Biochemist: What stands out on this target is a methionine, exposed on a short helix, that offers a binder a greasy foothold with charged residues nearby. The target is the guanine nucleotide exchange factor MSS4 homolog from Gamasina, possibly one domain of it, and the binder is a 75-residue minibinder. Structures and outcomes here are all computed predictions; nothing has been measured in a laboratory.
Target sequence: MSTEIVRDGKNKFQIQCPHCSSRILCEQTGAYLKQEMQVPKPDCVEETFETLEEFWKVESLMTFENIGMTKPSPSGVRYLTCCDCERGPLGIFDSPNDTAFVAIARVKNEPDSK
Starting binder: VPPYDLDFSISKKEGVLRLRLVAGGYVYSIRRDGNVHVFARRREEYLSEEDDVPIATLTREEALRVAELLIKAAQ

Computed backbone of the complex, before any changes:
């Protein structure tokens, strides 16, 4: 549970790409979700998955300031990427429900502190 | 991280909405600034947007009519 990054059930701060800092989501646009999901690992040559537990749920892709989505991988999974730097996976997309899940562990959830 | 096979993307950089779609052997880019600007290029991995060829500049109304016709044709 990340009360420092969640306000009223949504992201307290804008969400940024961890690689290039491009804005992914504005404040208060993603719904906090604690649920185990299989998310592709970023540093593997072959498609492999890990279990992550915290996400920003987004039910309209037009909510994003910056997002790319892949065609289905060989395992049938669609990945979310940063549109600007093309790095990821930042999360997964659930085609049947038209819903994006941005993994909290894969993005910047708060501003750089001074 | 290996290159991904992009399906589409959304960007709202500096207040300009940009959409991209990979379909039918082409990459379509749509930019909106009051009008709807449509660009295309043949699909080749890792090409820059500077290779986009302008296809059309449509008013909002014209773009909606084109979308309707595409939907009808696809049914």
């Amino acid at each position: 549970m990340s009360t420092e990054i969640v306000r009223d059930g949504k992201n307290k701060f804008q969400i940024q790409c961890p690689h290039c800092s491009s804005r992914i989501l504005c404040e208060q646009t993603g719904a906090y979700l604690k649920q185990e999901m299989q998310v592709p690992k970023p540093d593997c040559v072959e498609e492999t998955f890990e279990t992550l537990e915290e996400f920003w749920k987004v039910e309209s892709l037009m909510t994003f300031e910056n997002i790319g989505m892949t065609k289905p991988s060989p395992s049938g999974v669609r990945y979310l990427t940063c549109c600007d730097c093309e790095r990821g996976p930042l999360g997964i997309f659930d085609s049947p429900n038209d819903t994006a899940f941005v993994a909290i562990a894969r993005v910047k959830n708060e501003p750089d502190s001074k | 991280v290996p290159p991904y096979d992009l399906d589409f993307s959304i960007s709202k950089k500096e207040g300009v909405l940009r959409l991209r779609l990979v379909a039918g052997g082409y990459v379509y880019s749509i930019r909106r600034d009051g009008n709807v600007h449509v660009f295309a290029r043949r699909r080749e991995e890792y090409l820059s947007e500077e290779d986009d060829v302008p296809i059309a500049t449509l008013t909002r109304e014209e773009a909606l009519r084109v979308a309707e016709l595409l939907i009808k044709a696809a049914q």
That methionine is M62. How does the starting binder meet the site?

Structural biologist: Mostly through its first strand and the loop before it. In the model, F8 packs on the target's L61, and I10, L17 and L19 pack on M62. K12 reaches the target's 62 to 65 stretch, D7 forms salt bridges with K71 and R78, and Y4 packs around T70, Y79, T81 and G88.

Biochemist: Trial 1 is L17P, on the binder's second strand. What does proline do there?

Structural biologist: It makes a poorer predicted binder, so the parent sequence stays as it was. L17 packs on the target's M62, while P17 has no steady target contact. The binder's L6 picks up T70, which doesn't make up the difference. Proline is rigid and fits poorly within strands, so a disturbed strand is a likely cause.

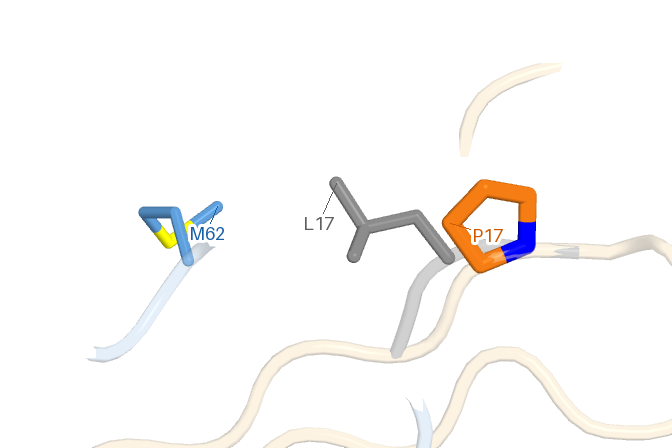
L17P in close-up, with the old side chain in gray, the new one in orange and the target's M62 in blue. Only one of the repeated predictions is pictured each time, with dashes for its possible hydrogen bonds; some don't hold up in repeat predictions, and the text doesn't count them.

Biochemist: Trial 2 pairs two swaps, K12L on the first strand and L19F on the second. Both new side chains are greasy. How does the pair do?

Structural biologist: It ranks far lower than the parent sequence and is dropped. K12's side chain hydrogen-bonds to the backbone of the target's M62 and F64, its own backbone pairs with E65, and it packs on E65. L19 packs on M62. With both swapped, the model finds no placement it trusts, so there are no new contacts to read. Losing lysine's charge beside E65 may matter, but the pair can't say which swap does the harm.

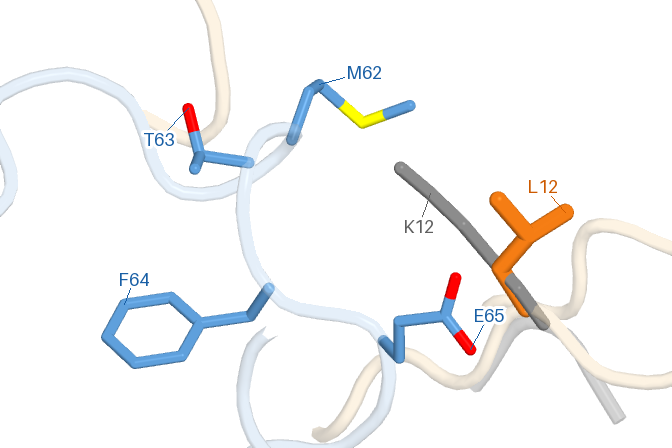
Close-up of K12L with the target's M62, T63, F64 and E65.

Biochemist: Trial 3 changes position 12 alone: K12S, a small polar side chain for a long charged one.

Structural biologist: Predicted binding is far weaker, and the parent sequence is unchanged. Again the model can't place the binder reliably. Here the loss belongs to position 12 alone. Serine is too short to replace lysine's reach and carries no charge to offer E65, which probably explains the drop.

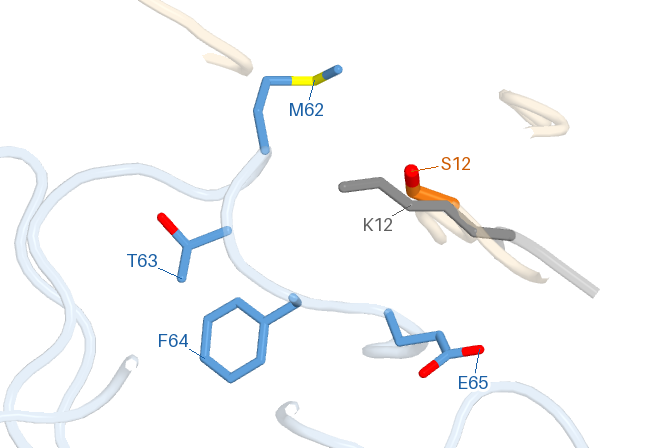
Close-up of K12S, made in the starting design, with the target's M62, T63, F64 and E65.

Biochemist: Trial 4 is P3A, in the loop near the binder's start.

Structural biologist: It ranks level with the parent sequence, so it isn't carried forward. Neither P3 nor A3 has a steady contact with the target, which fits the lack of change.

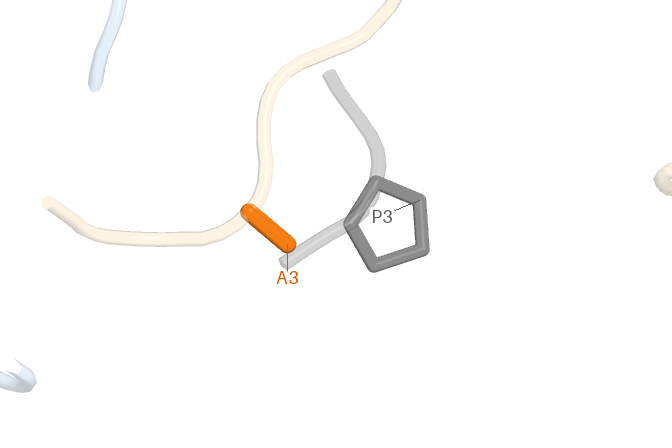
P3A, with the old binder laid onto the new pose; no target residue is close enough to be drawn.

Biochemist: Trial 5 is A23L, on the second strand, a larger greasy side chain for a small one.

Structural biologist: This one is predicted to bind better, and L23 joins the parent sequence. Yet position 23 touches nothing on the target before or after. Elsewhere, L6 gains M69 and T70, while L17 lets go of M62, so that L17 contact isn't essential to a good ranking. Leucine's extra bulk may support the binder's own fold, but the contacts don't prove it.

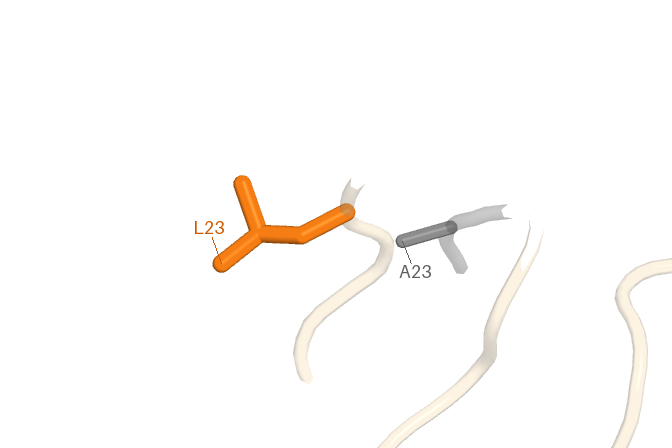
Close-up of A23L; no target residue is close enough to be drawn.

Biochemist: Trial 6 brings back K12S, now with L23 in place. Does the new background rescue it?

Structural biologist: No, it ranks far lower once more, and K12 stays. In this parent sequence K12 also forms a salt bridge with the target's E65, on top of its earlier bonds. With serine, the pose is again too uncertain to read. The same inference holds: serine lacks both the length and the charge.

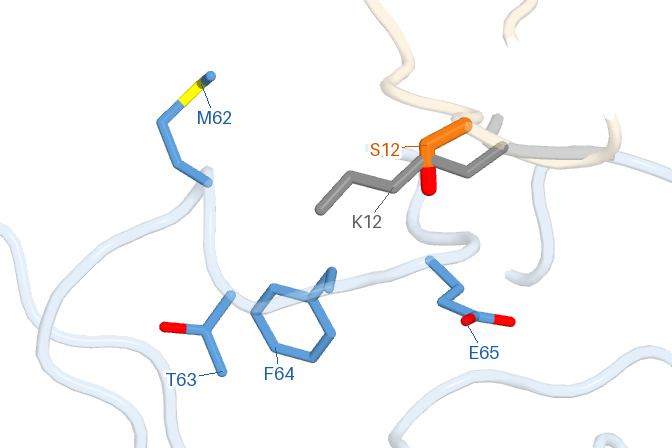
Close-up of K12S, made with L23 present, with the target's M62, T63, F64 and E65.

Biochemist: Trial 7 is I10F, in the middle of the first strand, a bulky aromatic ring for a branched aliphatic chain.

Structural biologist: It is predicted to bind far worse, and I10 is kept. I10 packs on the target's M62 and I67, and its backbone pairs with I67. With F10, no reliable pose emerges. The ring is probably too large for the space.

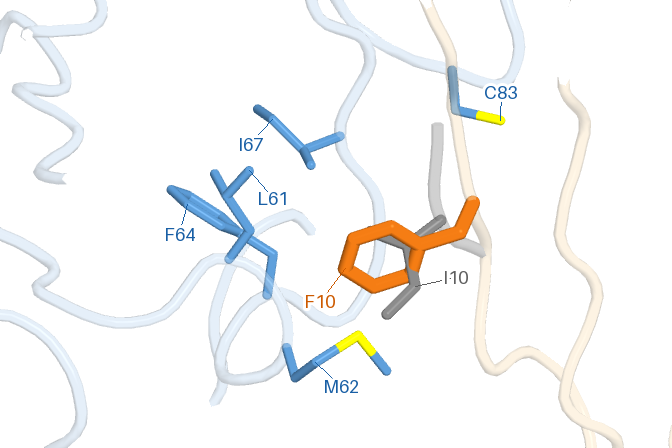
Close-up of I10F with the target's L61, M62, F64, I67 and C83.

Biochemist: Trial 8 stays there with I10L, which keeps the size and greasiness but moves the branch.

Structural biologist: That is a better predicted binder, and L10 enters the parent sequence beside L23. The backbone pairing with I67 remains and so does the packing on M62, while contact moves from I67's side chain to F64. D7 loses T70 and L19 loses M62, so the gain isn't a matter of more contacts. Leucine's shape may simply suit this greasy patch better.

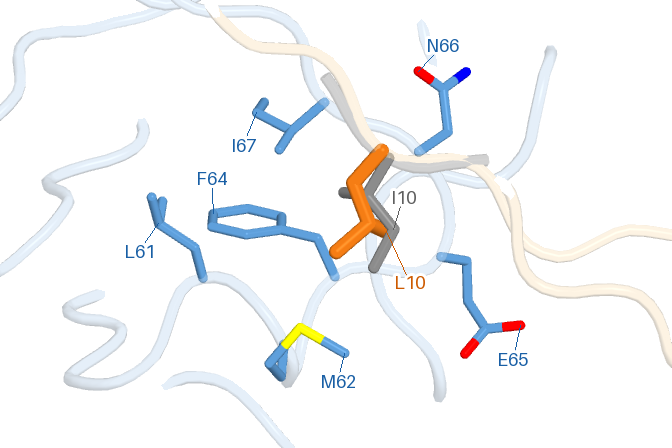
Close-up of I10L with the target's L61, M62, F64, E65, N66 and I67.

Biochemist: Trial 9 is F8M, two residues earlier on the same strand, a flexible greasy chain for a ring.

Structural biologist: Predicted binding is weaker, and F8 stays. M8 keeps the packing on L61 and M69 and the backbone pairing with M69. Nearby, Y4 gains P89 but D5 stops packing on K71. Since F8's own contacts survive, the likeliest loss is the aromatic ring itself.

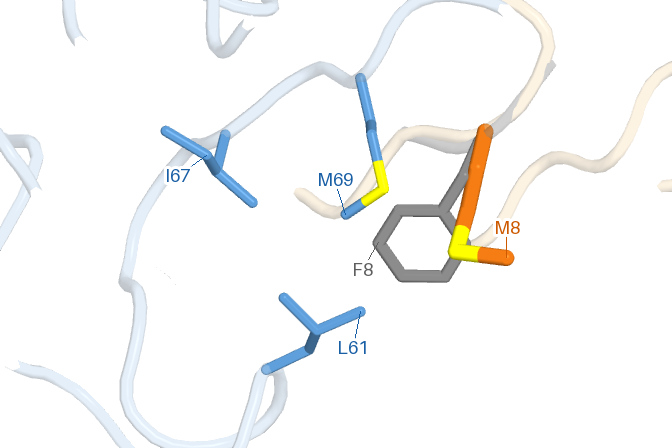
Close-up of F8M with the target's L61, I67 and M69.

Biochemist: Trial 10 is L6I, in the loop leading into that strand.

Structural biologist: It ranks about the same, so L6 remains. L6 packs on the target's G68, M69, T70, T81 and E86, while I6 holds only T81 and E86. The two side chains match in size and greasiness, which may be why little changes.

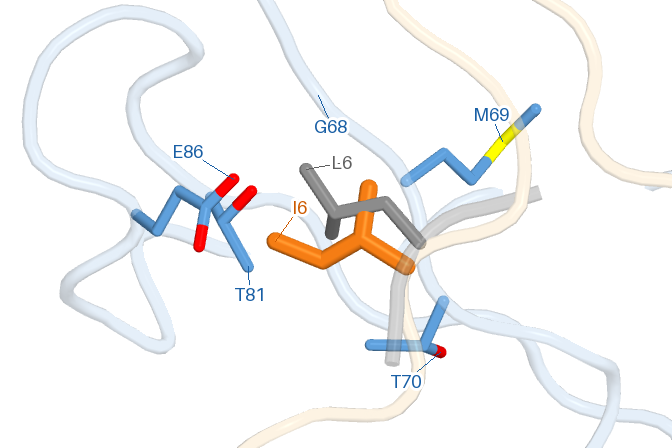
Close-up of L6I with the target's G68, M69, T70, T81 and E86.

Biochemist: Trial 11 is L6Q, which puts a polar side chain at the same position.

Structural biologist: There is no real change in predicted binding here either, and L6 is kept. Q6 hydrogen-bonds to T81 and to the backbone of C82, and packs on E86, but gives up G68, M69 and T70. Around it, Y4 pairs with E86 through its backbone and packs on P89 but leaves Y79, and D5 loses its contacts with K71. The new polar bonds plausibly offset the lost greasy packing.

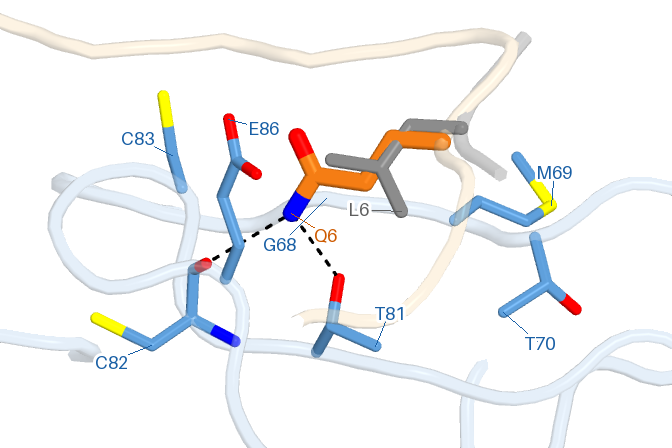
Close-up of L6Q with the target's G68, M69, T70, T81, C82, C83 and E86.

Biochemist: Trial 12 makes two swaps together: R41V on the fourth strand and L47E in a loop.

Structural biologist: The pair ranks higher, and both V41 and E47 join the parent sequence. Neither position touches the target before or after, so the contacts don't explain the gain. Nor can it be divided between the two swaps.

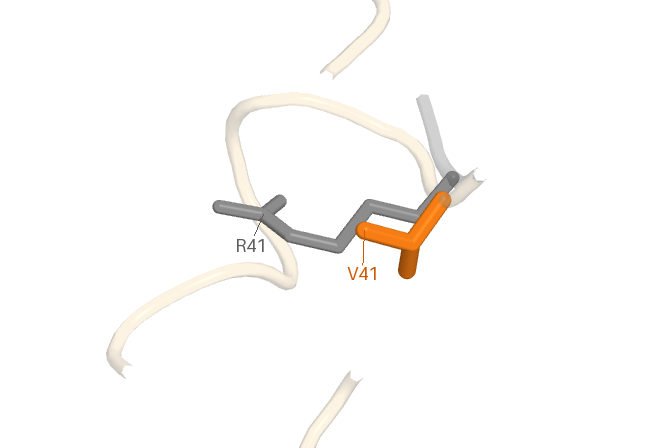
Close-up of R41V; no target residue is close enough to be drawn.

Biochemist: Trial 13 is another pair, F39L on the fourth strand and R60Y on the helix.

Structural biologist: Together they are predicted to bind better, and both are carried forward. Neither residue contacts the target, but the interface shifts around them. E68 and I71, on the same helix as position 60, now pack on M62, and F8 reaches I67. In exchange, L6 loses T81, L10 loses F64 and L17 loses M62. The helix's new hold on M62 may help, though neither swap can claim it alone.

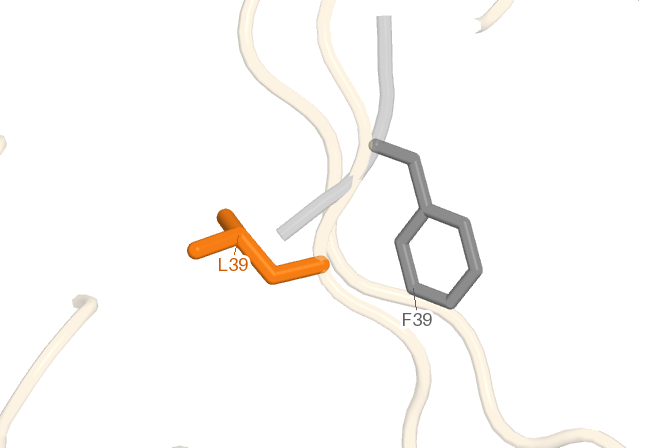
Close-up of F39L; no target residue is close enough to be drawn.

Biochemist: Trial 14 is L10W, the largest side chain yet at position 10.

Structural biologist: It is a poorer predicted binder, and L10 stays. W10 actually touches more: L61, M62 and I67, with a side-chain bond to the backbone of F64 and the usual backbone pairing with I67. But F8 loses I67, K12 loses its bond to F64's backbone, and K13 loses its salt bridge with D84. Tryptophan's bulk probably crowds its neighbors.

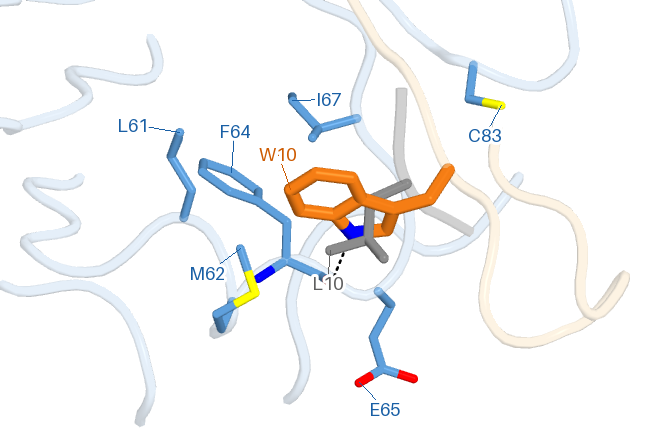
Close-up of L10W with the target's L61, M62, F64, E65, I67 and C83.

Biochemist: Trial 15 combines L6M in the loop with S9R on the first strand, which places a positive charge near the target's E86.

Structural biologist: The pair ranks far lower, and neither swap is kept. M6 still packs on G68, M69 and E86, trading T70 for T81. R9 keeps S9's packing on C83 and does form a salt bridge with E86. However, F8 loses I67, and E68 and I71 both lose M62. Arginine's size may push the binder out of place, but the trial can't separate the two swaps.

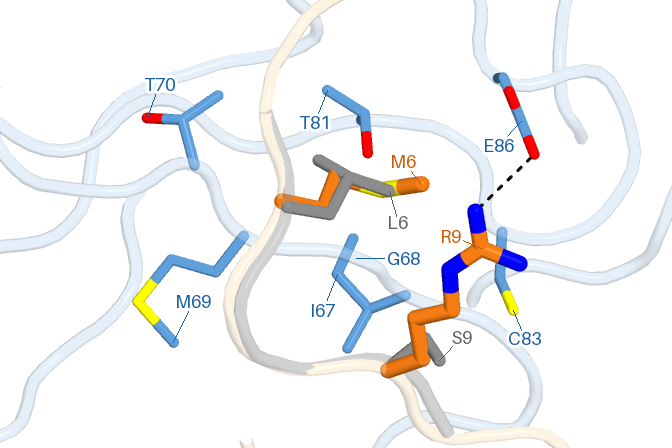
Close-up of L6M and S9R with the target's I67, G68, M69, T70, T81, C83 and E86.

Biochemist: Trial 16 is L6P, proline in the loop just before the strand.

Structural biologist: Predicted binding is far weaker, and L6 remains. P6 makes only glancing contact with M69, T70 and T81. Y4 loses its bond to G88's backbone, and D5 loses its pairing and packing with K71. L10 gains F64 and L17 gains M62, without rescuing the design. Proline's rigidity probably upsets the way this loop lies on the target.

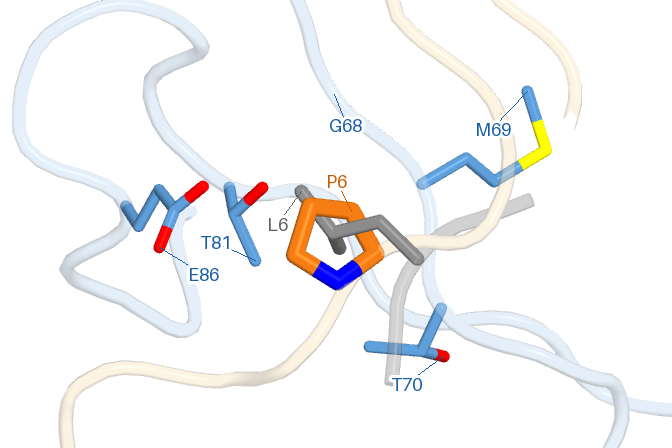
Close-up of L6P with the target's G68, M69, T70, T81 and E86.

Biochemist: Trial 17 is F8Y, which keeps the ring and adds a hydroxyl.

Structural biologist: It is predicted to bind far worse, and F8 stays. Y8 still packs on L61 and M69 and keeps its backbone pairing with M69, but loses I67. E68 and I71 also come off M62. A polar hydroxyl probably sits badly in such a greasy spot.

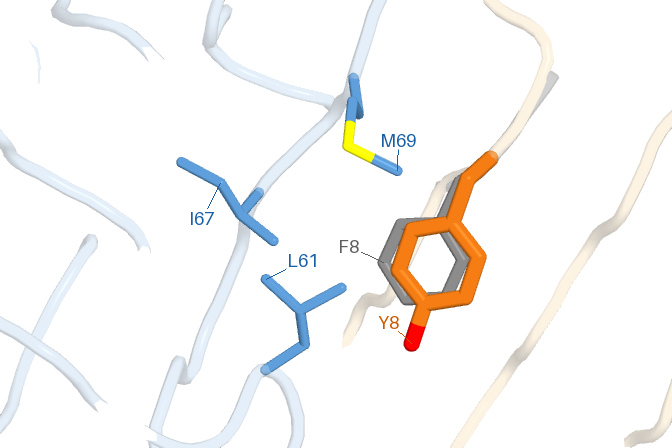
Close-up of F8Y with the target's L61, I67 and M69.

Biochemist: Which design is the overall best, then?

Structural biologist: The parent sequence as it now stands, with I10L, A23L, F39L, R41V, L47E and R60Y. It ranks far higher than the starting design, and its predicted interface is confident.
Best design: VPPYDLDFSLSKKEGVLRLRLVLGGYVYSIRRDGNVHVLAVRREEYESEEDDVPIATLTYEEALRVAELLIKAAQ

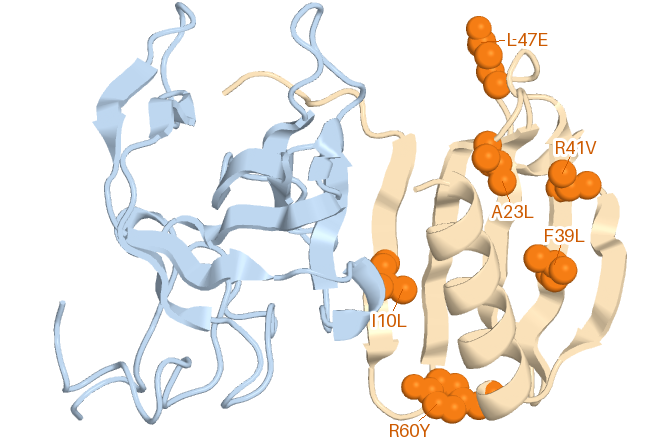
The whole final complex, with the target in pale blue, the binder in pale orange and the side chains that differ from the start as orange spheres.

Biochemist: What does this target want from a binder?

Structural biologist: The predictions favor a first strand that pairs with the target's 65 to 69 stretch and carries three well-chosen side chains. Position 12 wants lysine, long and positive, for E65 and the backbone of M62 and F64; serine fails there twice. Position 8 wants phenylalanine, since both methionine and tyrosine rank lower. Position 10 wants a mid-sized aliphatic, leucine ahead of isoleucine, and not a large aromatic.

Biochemist: And around that core?

Structural biologist: Position 6 accepts leucine, isoleucine or glutamine but not proline; methionine is unresolved, because it came only with S9R. Proline also does poorly at position 17. The contacts suggest keeping D5 and D7 facing K71 and R78, K13 facing D84, and I71 on M62, though none of these was swapped. Away from the interface, A23L helps by itself, while the other two helpful changes came as pairs, so their credit stays shared. Above all, avoid trading away K12's charge, putting bulk at position 10, or adding polarity at position 8.